Engineer: The target is a DUF1128 domain-containing protein from Bacillaceae: MDLSVKSGENVAFMLEQMQKQMQVVNSGVMKPEDYDIEQYDDLKDLHAYVMKKNHFSVRETEGIIQELSDLRKK

The starting minibinder is: SREAERLARNFAERMAREGLDIYLFRFLVGVFKRLIEKHGKDPEAERLLRELERLAKEEEPDEEEAIELMYRFLKEMGPRAARDFVSRLPQ

This is the structural model for those sequences.
Amino acid sequence: MDLSVKSGENVAFMLEQMQKQMQVVNSGVMKPEDYDIEQYDDLKDLHAYVMKKNHFSVRETEGIIQELSDLRKK
Amino acid sequence: SREAERLARNFAERMAREGLDIYLFRFLVGVFKRLIEKHGKDPEAERLLRELERLAKEEEPDEEEAIELMYRFLKEMGPRAARDFVSRLPQ
């Protein structure tokens, strides 16, 4: 998947990967329709950070979820 | 503000001690973007953020420069924003 191409499919892909990596279940921030292309580069940076990590503490997970929530379109 | 400076200094010292890789740096610049949106902006904070964004695009940004710019940004944003930032830090 070429993430340099901004698309709705790549947004959904990044969110799915982050959800699996973080082992988050039923999170309200993992809905692709809540993000538009204006947030793409920021989401991509967040995705890269998440995918680098092997372990997530409760506090780390909460911080990343807060960032995802803040990235959603208003 | 003395509280903003203390929080900014504690953060900068932590980054110098633990290291600041490019993925963490880009994540933190993202957090700063949201902080300025949430807590308001002034010209100096906006200027510092633009410098941080430019530095974050480099493949191997200078760590000392990145840490100093983040310190100055947090100090400029004030105690409410600095406390908010600390609540979002990865552990």

Analyst: All structures and binding effects here are computed by a model rather than measured.

Engineer: Where does tyrosine in place of the binder's Phe27 stand relative to the starting sequence?

Analyst: Far ahead in predicted binding, so this becomes the parent sequence. Either ring, on helix 2, rests against target Leu46, Tyr49 and Glu67. Binder Arg34 now packs against Glu67, while binder Gln91 leaves target Arg59. The added hydroxyl may suit this partly polar site, though no hydrogen bond appears to confirm that.

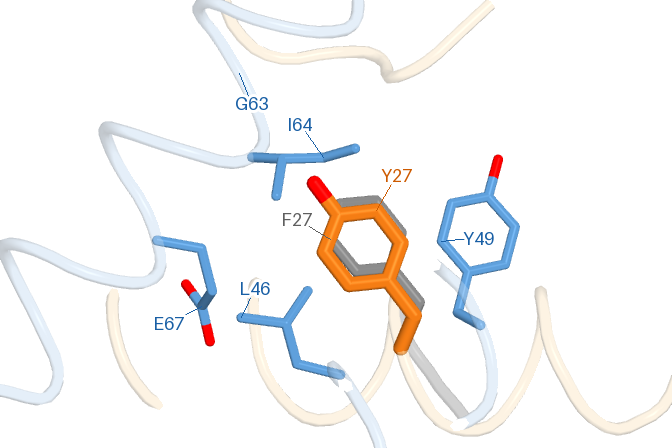
Tyrosine replaces Phe27 near target Leu46, Tyr49 and Glu67, with the old side chain gray, the new orange and target residues blue. Dashes in these pictures mark polar contacts in a single prediction; the discussion ignores those that don't recur across predictions.

Engineer: Is a variant with phenylalanine in place of both Tyr23 and Tyr27 a stronger binder?

Analyst: No, it is predicted to be much weaker. Phe23, also on helix 2, keeps tyrosine's contacts with target Ala48, Tyr49 and Lys52, but Phe27 and binder Arg34 stop packing against target Glu67. Undoing the previous mutation could explain the drop, leaving Phe23's effect unknown.

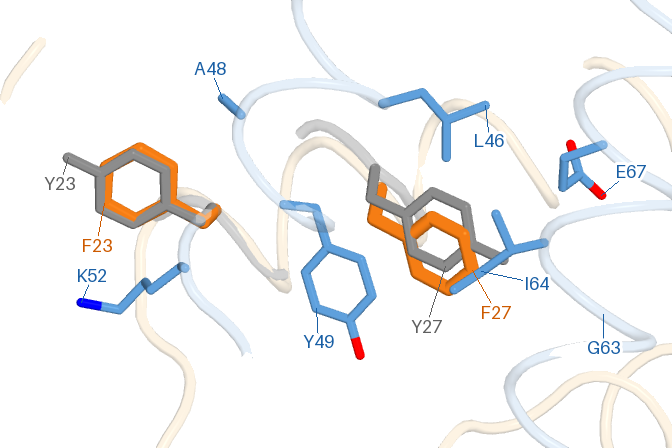
Phenylalanines replace Tyr23 and Tyr27 near target Leu46, Ala48, Tyr49, Lys52 and Glu67.

Engineer: In which direction does aspartate in place of Tyr23 push binding?

Analyst: Sharply downward, in the prediction. Asp23 touches the same target residues and adds a salt bridge to Lys52. Binder Ser87's backbone gains a hydrogen bond to target Arg59, while binder Arg34 loses its packing against Glu67. An exposed charge pair probably cannot replace a broad ring's coverage.

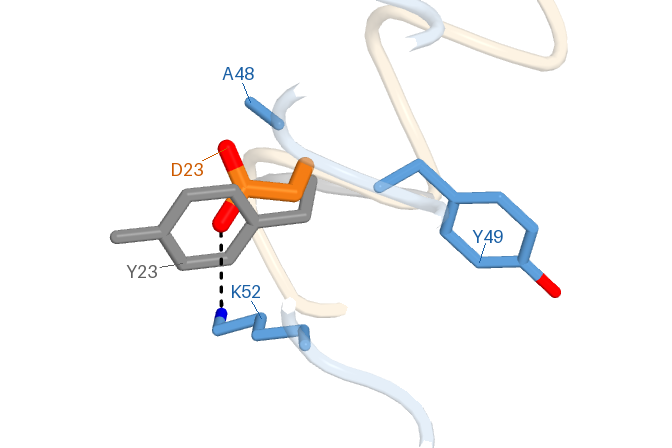
Aspartate replaces Tyr23 beside target Ala48, Tyr49 and Lys52.

Engineer: Where do histidine in place of Tyr27 and threonine in place of Val31 leave us?

Analyst: Far behind the parent in the model. Thr31, on helix 2, hydrogen-bonds to target Glu67, which valine only grazed. However, the smaller His27 loses target Leu46, and binder Arg34 loses its salt bridge to Asp42 and packing against Glu67. Lost nonpolar contact may matter, but the mutations' effects are entangled.

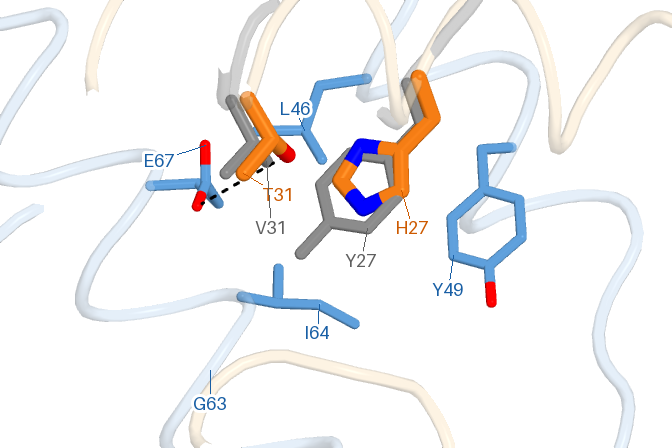
Histidine replaces Tyr27 and threonine replaces Val31 near target Leu46, Tyr49 and Glu67.

Engineer: Does isoleucine in place of Leu24, with valine in place of Ser87, make a stronger binder?

Analyst: No, predicted binding is weaker. Ile24, on helix 2, meets target Tyr49 as leucine did, and Val87, on helix 5, only skims target Arg59 and Gly63. Binder Gln91 gains a backbone hydrogen bond to Glu60, but packing slips between binder Tyr23, Tyr27 and Pro90 and target Tyr49, Glu67 and Glu60, respectively. Either mutation could be responsible.

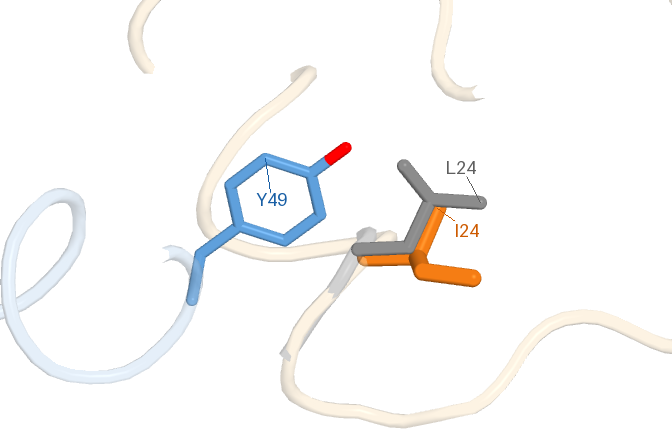
Isoleucine replaces Leu24 beside target Tyr49.

Engineer: Which way do methionine in place of Leu24 and histidine in place of Arg34 move binding?

Analyst: Steeply downward, with no reliable complex predicted. In the parent, Arg34 on helix 2 forms salt bridges with target Asp42 and Glu67 and lies against Asp70 and Leu71. Shorter, mostly neutral histidine plausibly suits this acidic patch poorly, although Met24 could also disturb the contact with target Tyr49.

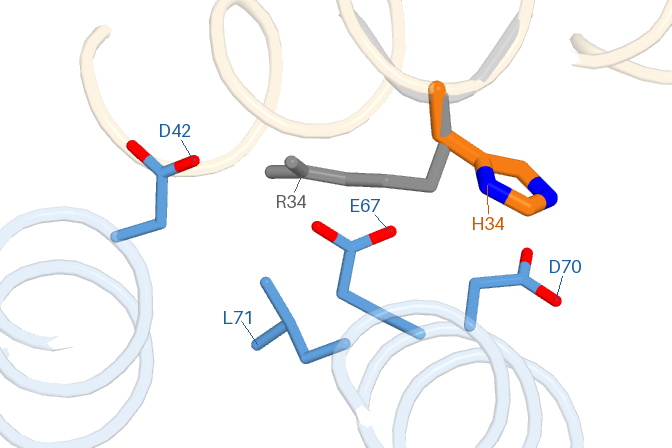
Histidine replaces Arg34, overlaid on the parent's pose near target Asp42, Glu67, Asp70 and Leu71.

Engineer: How does isoleucine in place of Leu24, with alanine in place of Leu89, compare with the parent?

Analyst: It is predicted to be ahead, and both mutations carry forward. Ile24 still meets target Tyr49. In the terminal loop, Leu89 only brushed target Arg59 and Glu60, whereas Ala89's backbone hydrogen-bonds to Arg59. Binder Lys38 gains a salt bridge to target Asp70, and binder Gln91 a hydrogen bond to Ser57. Against that, binder Arg14 nears the like-charged Arg59, and binder Tyr23, Arg34 and Pro90 lose some packing. A smaller side chain may let the loop settle, but neither mutation is isolated.

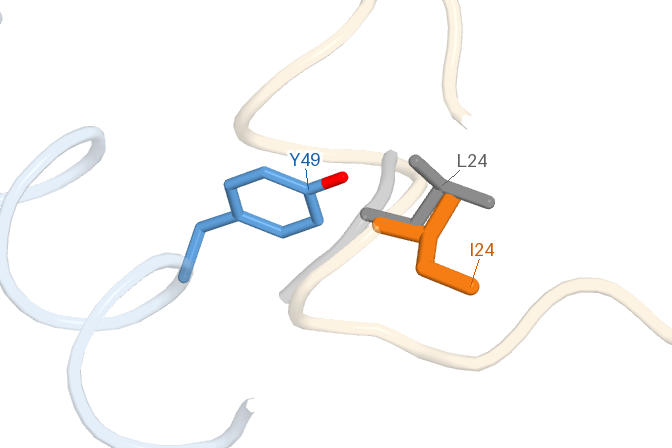
Isoleucine replaces Leu24 next to target Tyr49.

Engineer: Is the variant with lysine in place of Tyr27 a stronger binder?

Analyst: No, it is expected to be far weaker, and the model cannot place it reliably. Although target Glu67 offers an opposite charge, a flexible lysine probably cannot cover Leu46 and Tyr49 as the ring does.

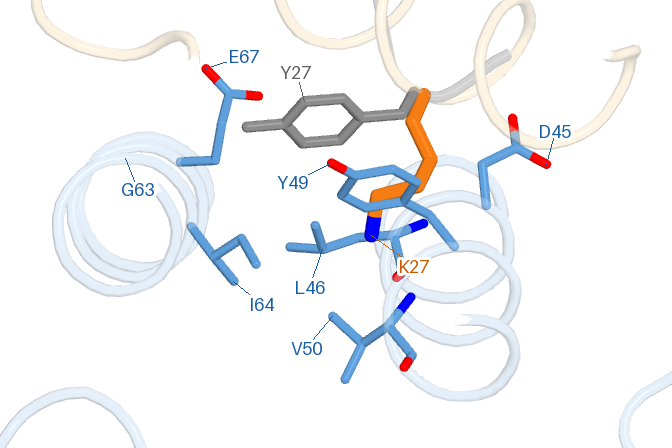
Lysine replaces Tyr27, overlaid on the parent's pose near target Leu46, Tyr49 and Glu67.

Engineer: In which direction do leucine in place of Ser87 and lysine in place of Arg88 push binding?

Analyst: Upward, by the prediction, making this the parent sequence. Leu87, like serine, scarcely reaches target Arg59 and Gly63. Lys88, on helix 5, keeps arginine's salt bridges to target Glu67 and Asp70 and extends its packing from Gln66 to Gly63 and Glu67. Binder Lys33 now packs against target Asp42, and binder Arg14 withdraws from Arg59, though the Lys38 salt bridge and Ala89 hydrogen bond disappear. Lysine may fit more snugly, but the credit belongs to the pair.

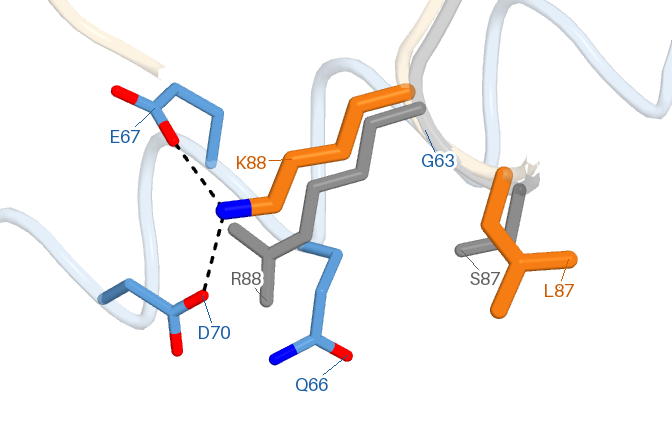
Leucine replaces Ser87 and lysine replaces Arg88 near target Gly63, Gln66, Glu67 and Asp70.

Engineer: Where does aspartate in place of Tyr23, with glutamine in place of Tyr27, stand?

Analyst: Far behind in predicted binding, with no dependable docking. The parent's rings cover target Ala48 and Lys52, and Leu46, Tyr49 and Glu67, respectively. Smaller polar groups likely leave that surface bare. Asp23 was already unfavorable alone, so Gln27's share is unclear.

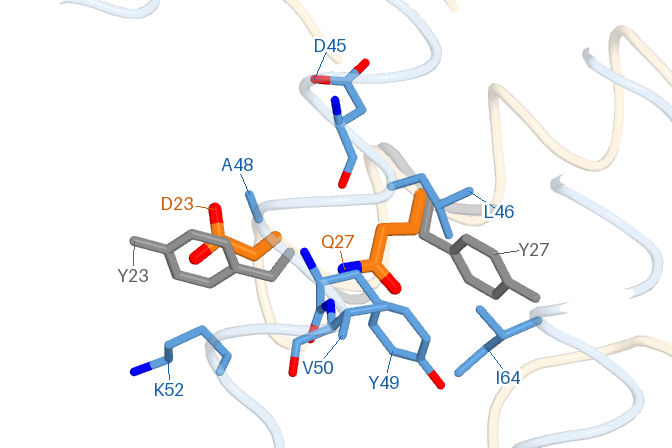
Aspartate replaces Tyr23 and glutamine replaces Tyr27, overlaid on the parent's pose near target Leu46, Ala48, Tyr49 and Lys52.

Engineer: Do histidine in place of Tyr23 and arginine in place of Val31 strengthen binding?

Analyst: No, the model has it much weaker and finds no convincing arrangement. Histidine offers target Ala48 and Lys52 a smaller ring, and arginine may crowd the spot where valine meets target Glu67. Both explanations are conjecture.

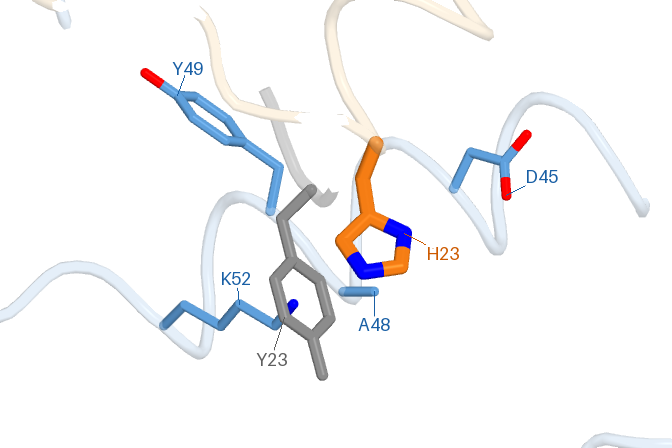
Histidine replaces Tyr23 near target Asp45, Ala48, Tyr49 and Lys52.

Engineer: Which way do leucine in place of Ile24 and alanine in place of Glu76 take binding?

Analyst: Downward, as computed. Leu24 keeps target Tyr49, and binder Tyr23 regains it. Position 76, on helix 4, has no consistent target contact with either residue. Farther away, binder Gln91 loses its packing and backbone hydrogen bond with target Glu60. That may contribute, but the contacts don't show which mutation causes it.

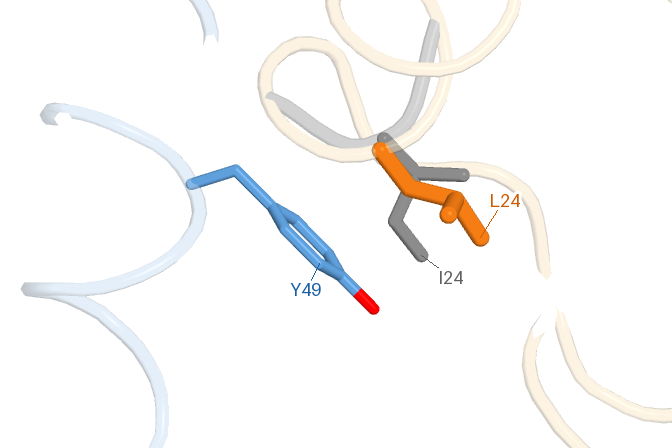
Leucine replaces Ile24 beside target Tyr49.

Engineer: Where does histidine in place of Tyr27, alone, stand against the parent?

Analyst: Far behind, with no trustworthy complex predicted. Tyrosine spans target Leu46, Tyr49 and Glu67, and the earlier His27 variant lost Leu46. A ring alone seems insufficient; its size and nonpolar surface probably matter too.

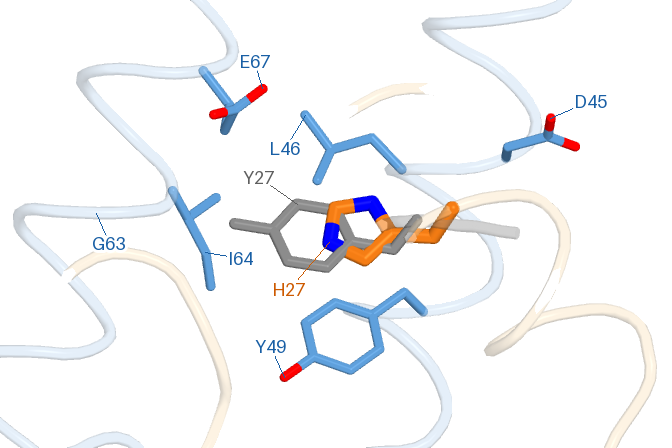
Histidine replaces Tyr27 near target Leu46, Tyr49 and Glu67.

Engineer: Is the binder stronger with leucine in place of Lys33 and lysine in place of Arg34?

Analyst: No, it is predicted to be far weaker, and its placement is uncertain. In the parent, both helix 2 residues form salt bridges with target Asp42. Leucine removes a charge, while lysine keeps one but lacks the broad arginine tip that also reaches target Glu67. Either change could be costly.

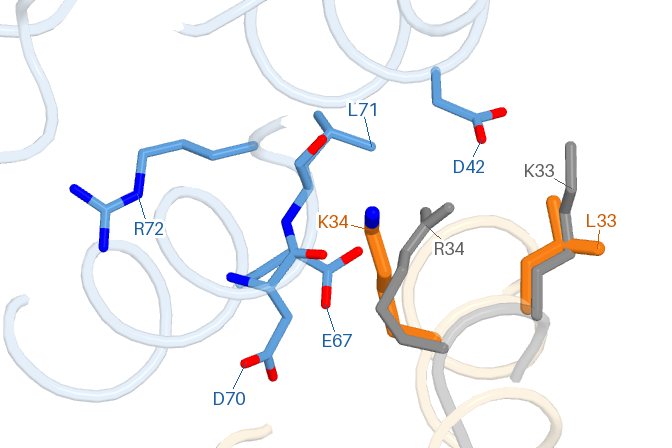
Leucine replaces Lys33 and lysine replaces Arg34, overlaid on the parent's pose near target Asp42, Glu67, Asp70 and Leu71.

Engineer: In which direction do leucine in place of Ile24 and asparagine in place of Gln91 push binding?

Analyst: Predicted binding stays about level, so the parent is retained. Leu24 still meets target Tyr49. The shorter Asn91 gives up glutamine's hydrogen bond to target Arg59 and its packing against Arg59 and Glu60, yet keeps the backbone hydrogen bond to Glu60. The lost contacts may be minor, unless the mutations offset each other.

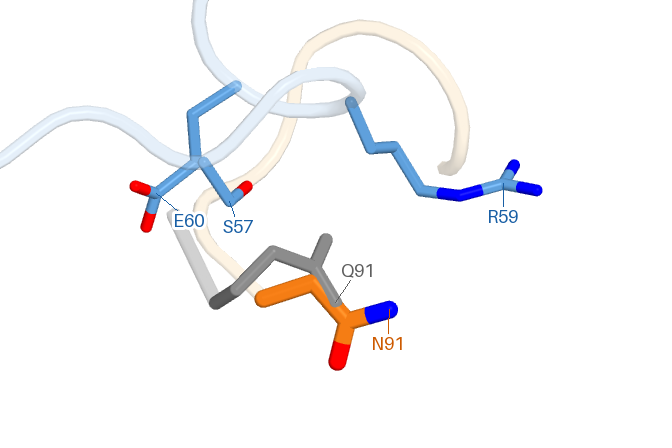
Asparagine replaces Gln91 near target Ser57, Arg59 and Glu60.

Engineer: Where does glutamate in place of Arg34, with isoleucine in place of Pro90, stand?

Analyst: Far behind in the prediction, without a credible bound structure. Glutamate would put negative charge among target Asp42, Glu67 and Asp70, so repulsion is likely. Pro90 only grazes target Tyr49 and Glu60, but replacing it could reshape the binder's terminal loop.

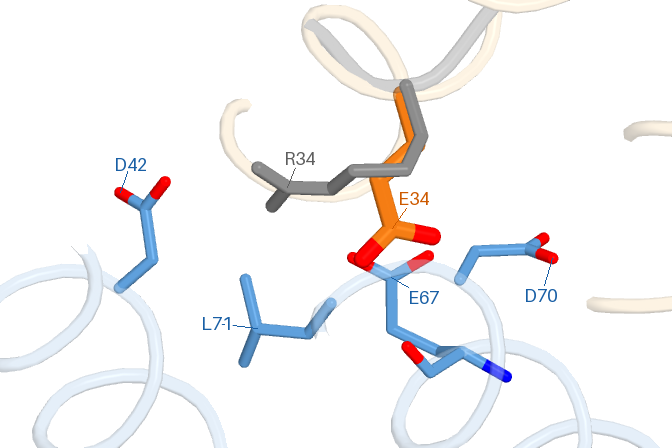
Glutamate replaces Arg34, overlaid on the parent's pose near target Asp42, Glu67, Asp70 and Leu71.

Engineer: Which design is best overall?

Analyst: The parent carrying Ile24, Tyr27, Leu87, Lys88 and Ala89 has a confidently modelled interface and far better predicted binding than the start. Its sequence is: SREAERLARNFAERMAREGLDIYIFRYLVGVFKRLIEKHGKDPEAERLLRELERLAKEEEPDEEEAIELMYRFLKEMGPRAARDFVLKAPQ

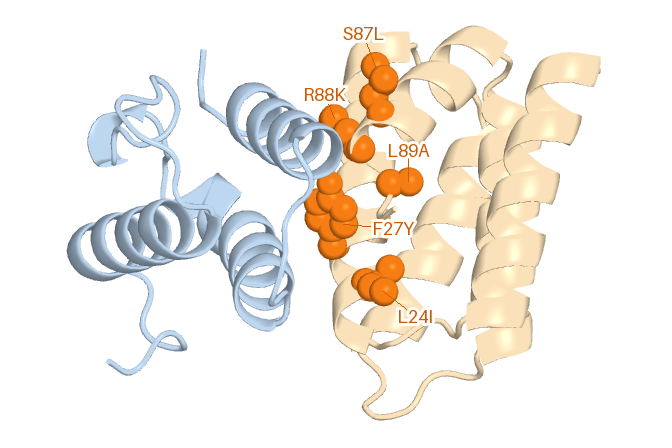
The final complex shows the target in pale blue, the binder in pale orange and side chains differing from the start as orange spheres.

Engineer: What does this target want from a binder?

Analyst: The predictions favor aromatic coverage flanked by positive charge. The clearest preference is tyrosine at binder position 27, against target Leu46, Tyr49 and Glu67. Binder Tyr23 covers Ala48 and Lys52, isoleucine or leucine at 24 meets Tyr49, and compact Val31 touches Glu67.

The target's acidic Asp42, Glu67 and Asp70 pair with binder Lys33, Arg34 and Lys88, while binder Arg26 rests against Asp45. Every variant replacing Arg34 is predicted to be far weaker, though each carries another mutation. Leu87 and Ala89 are supported only in combination, and position 91 appears to tolerate glutamine or asparagine, with its backbone bonded to target Glu60.

The predictions argue against trading either tyrosine for a smaller polar or charged residue, even to gain a salt bridge, and against removing or reversing positive charge facing the acidic patch.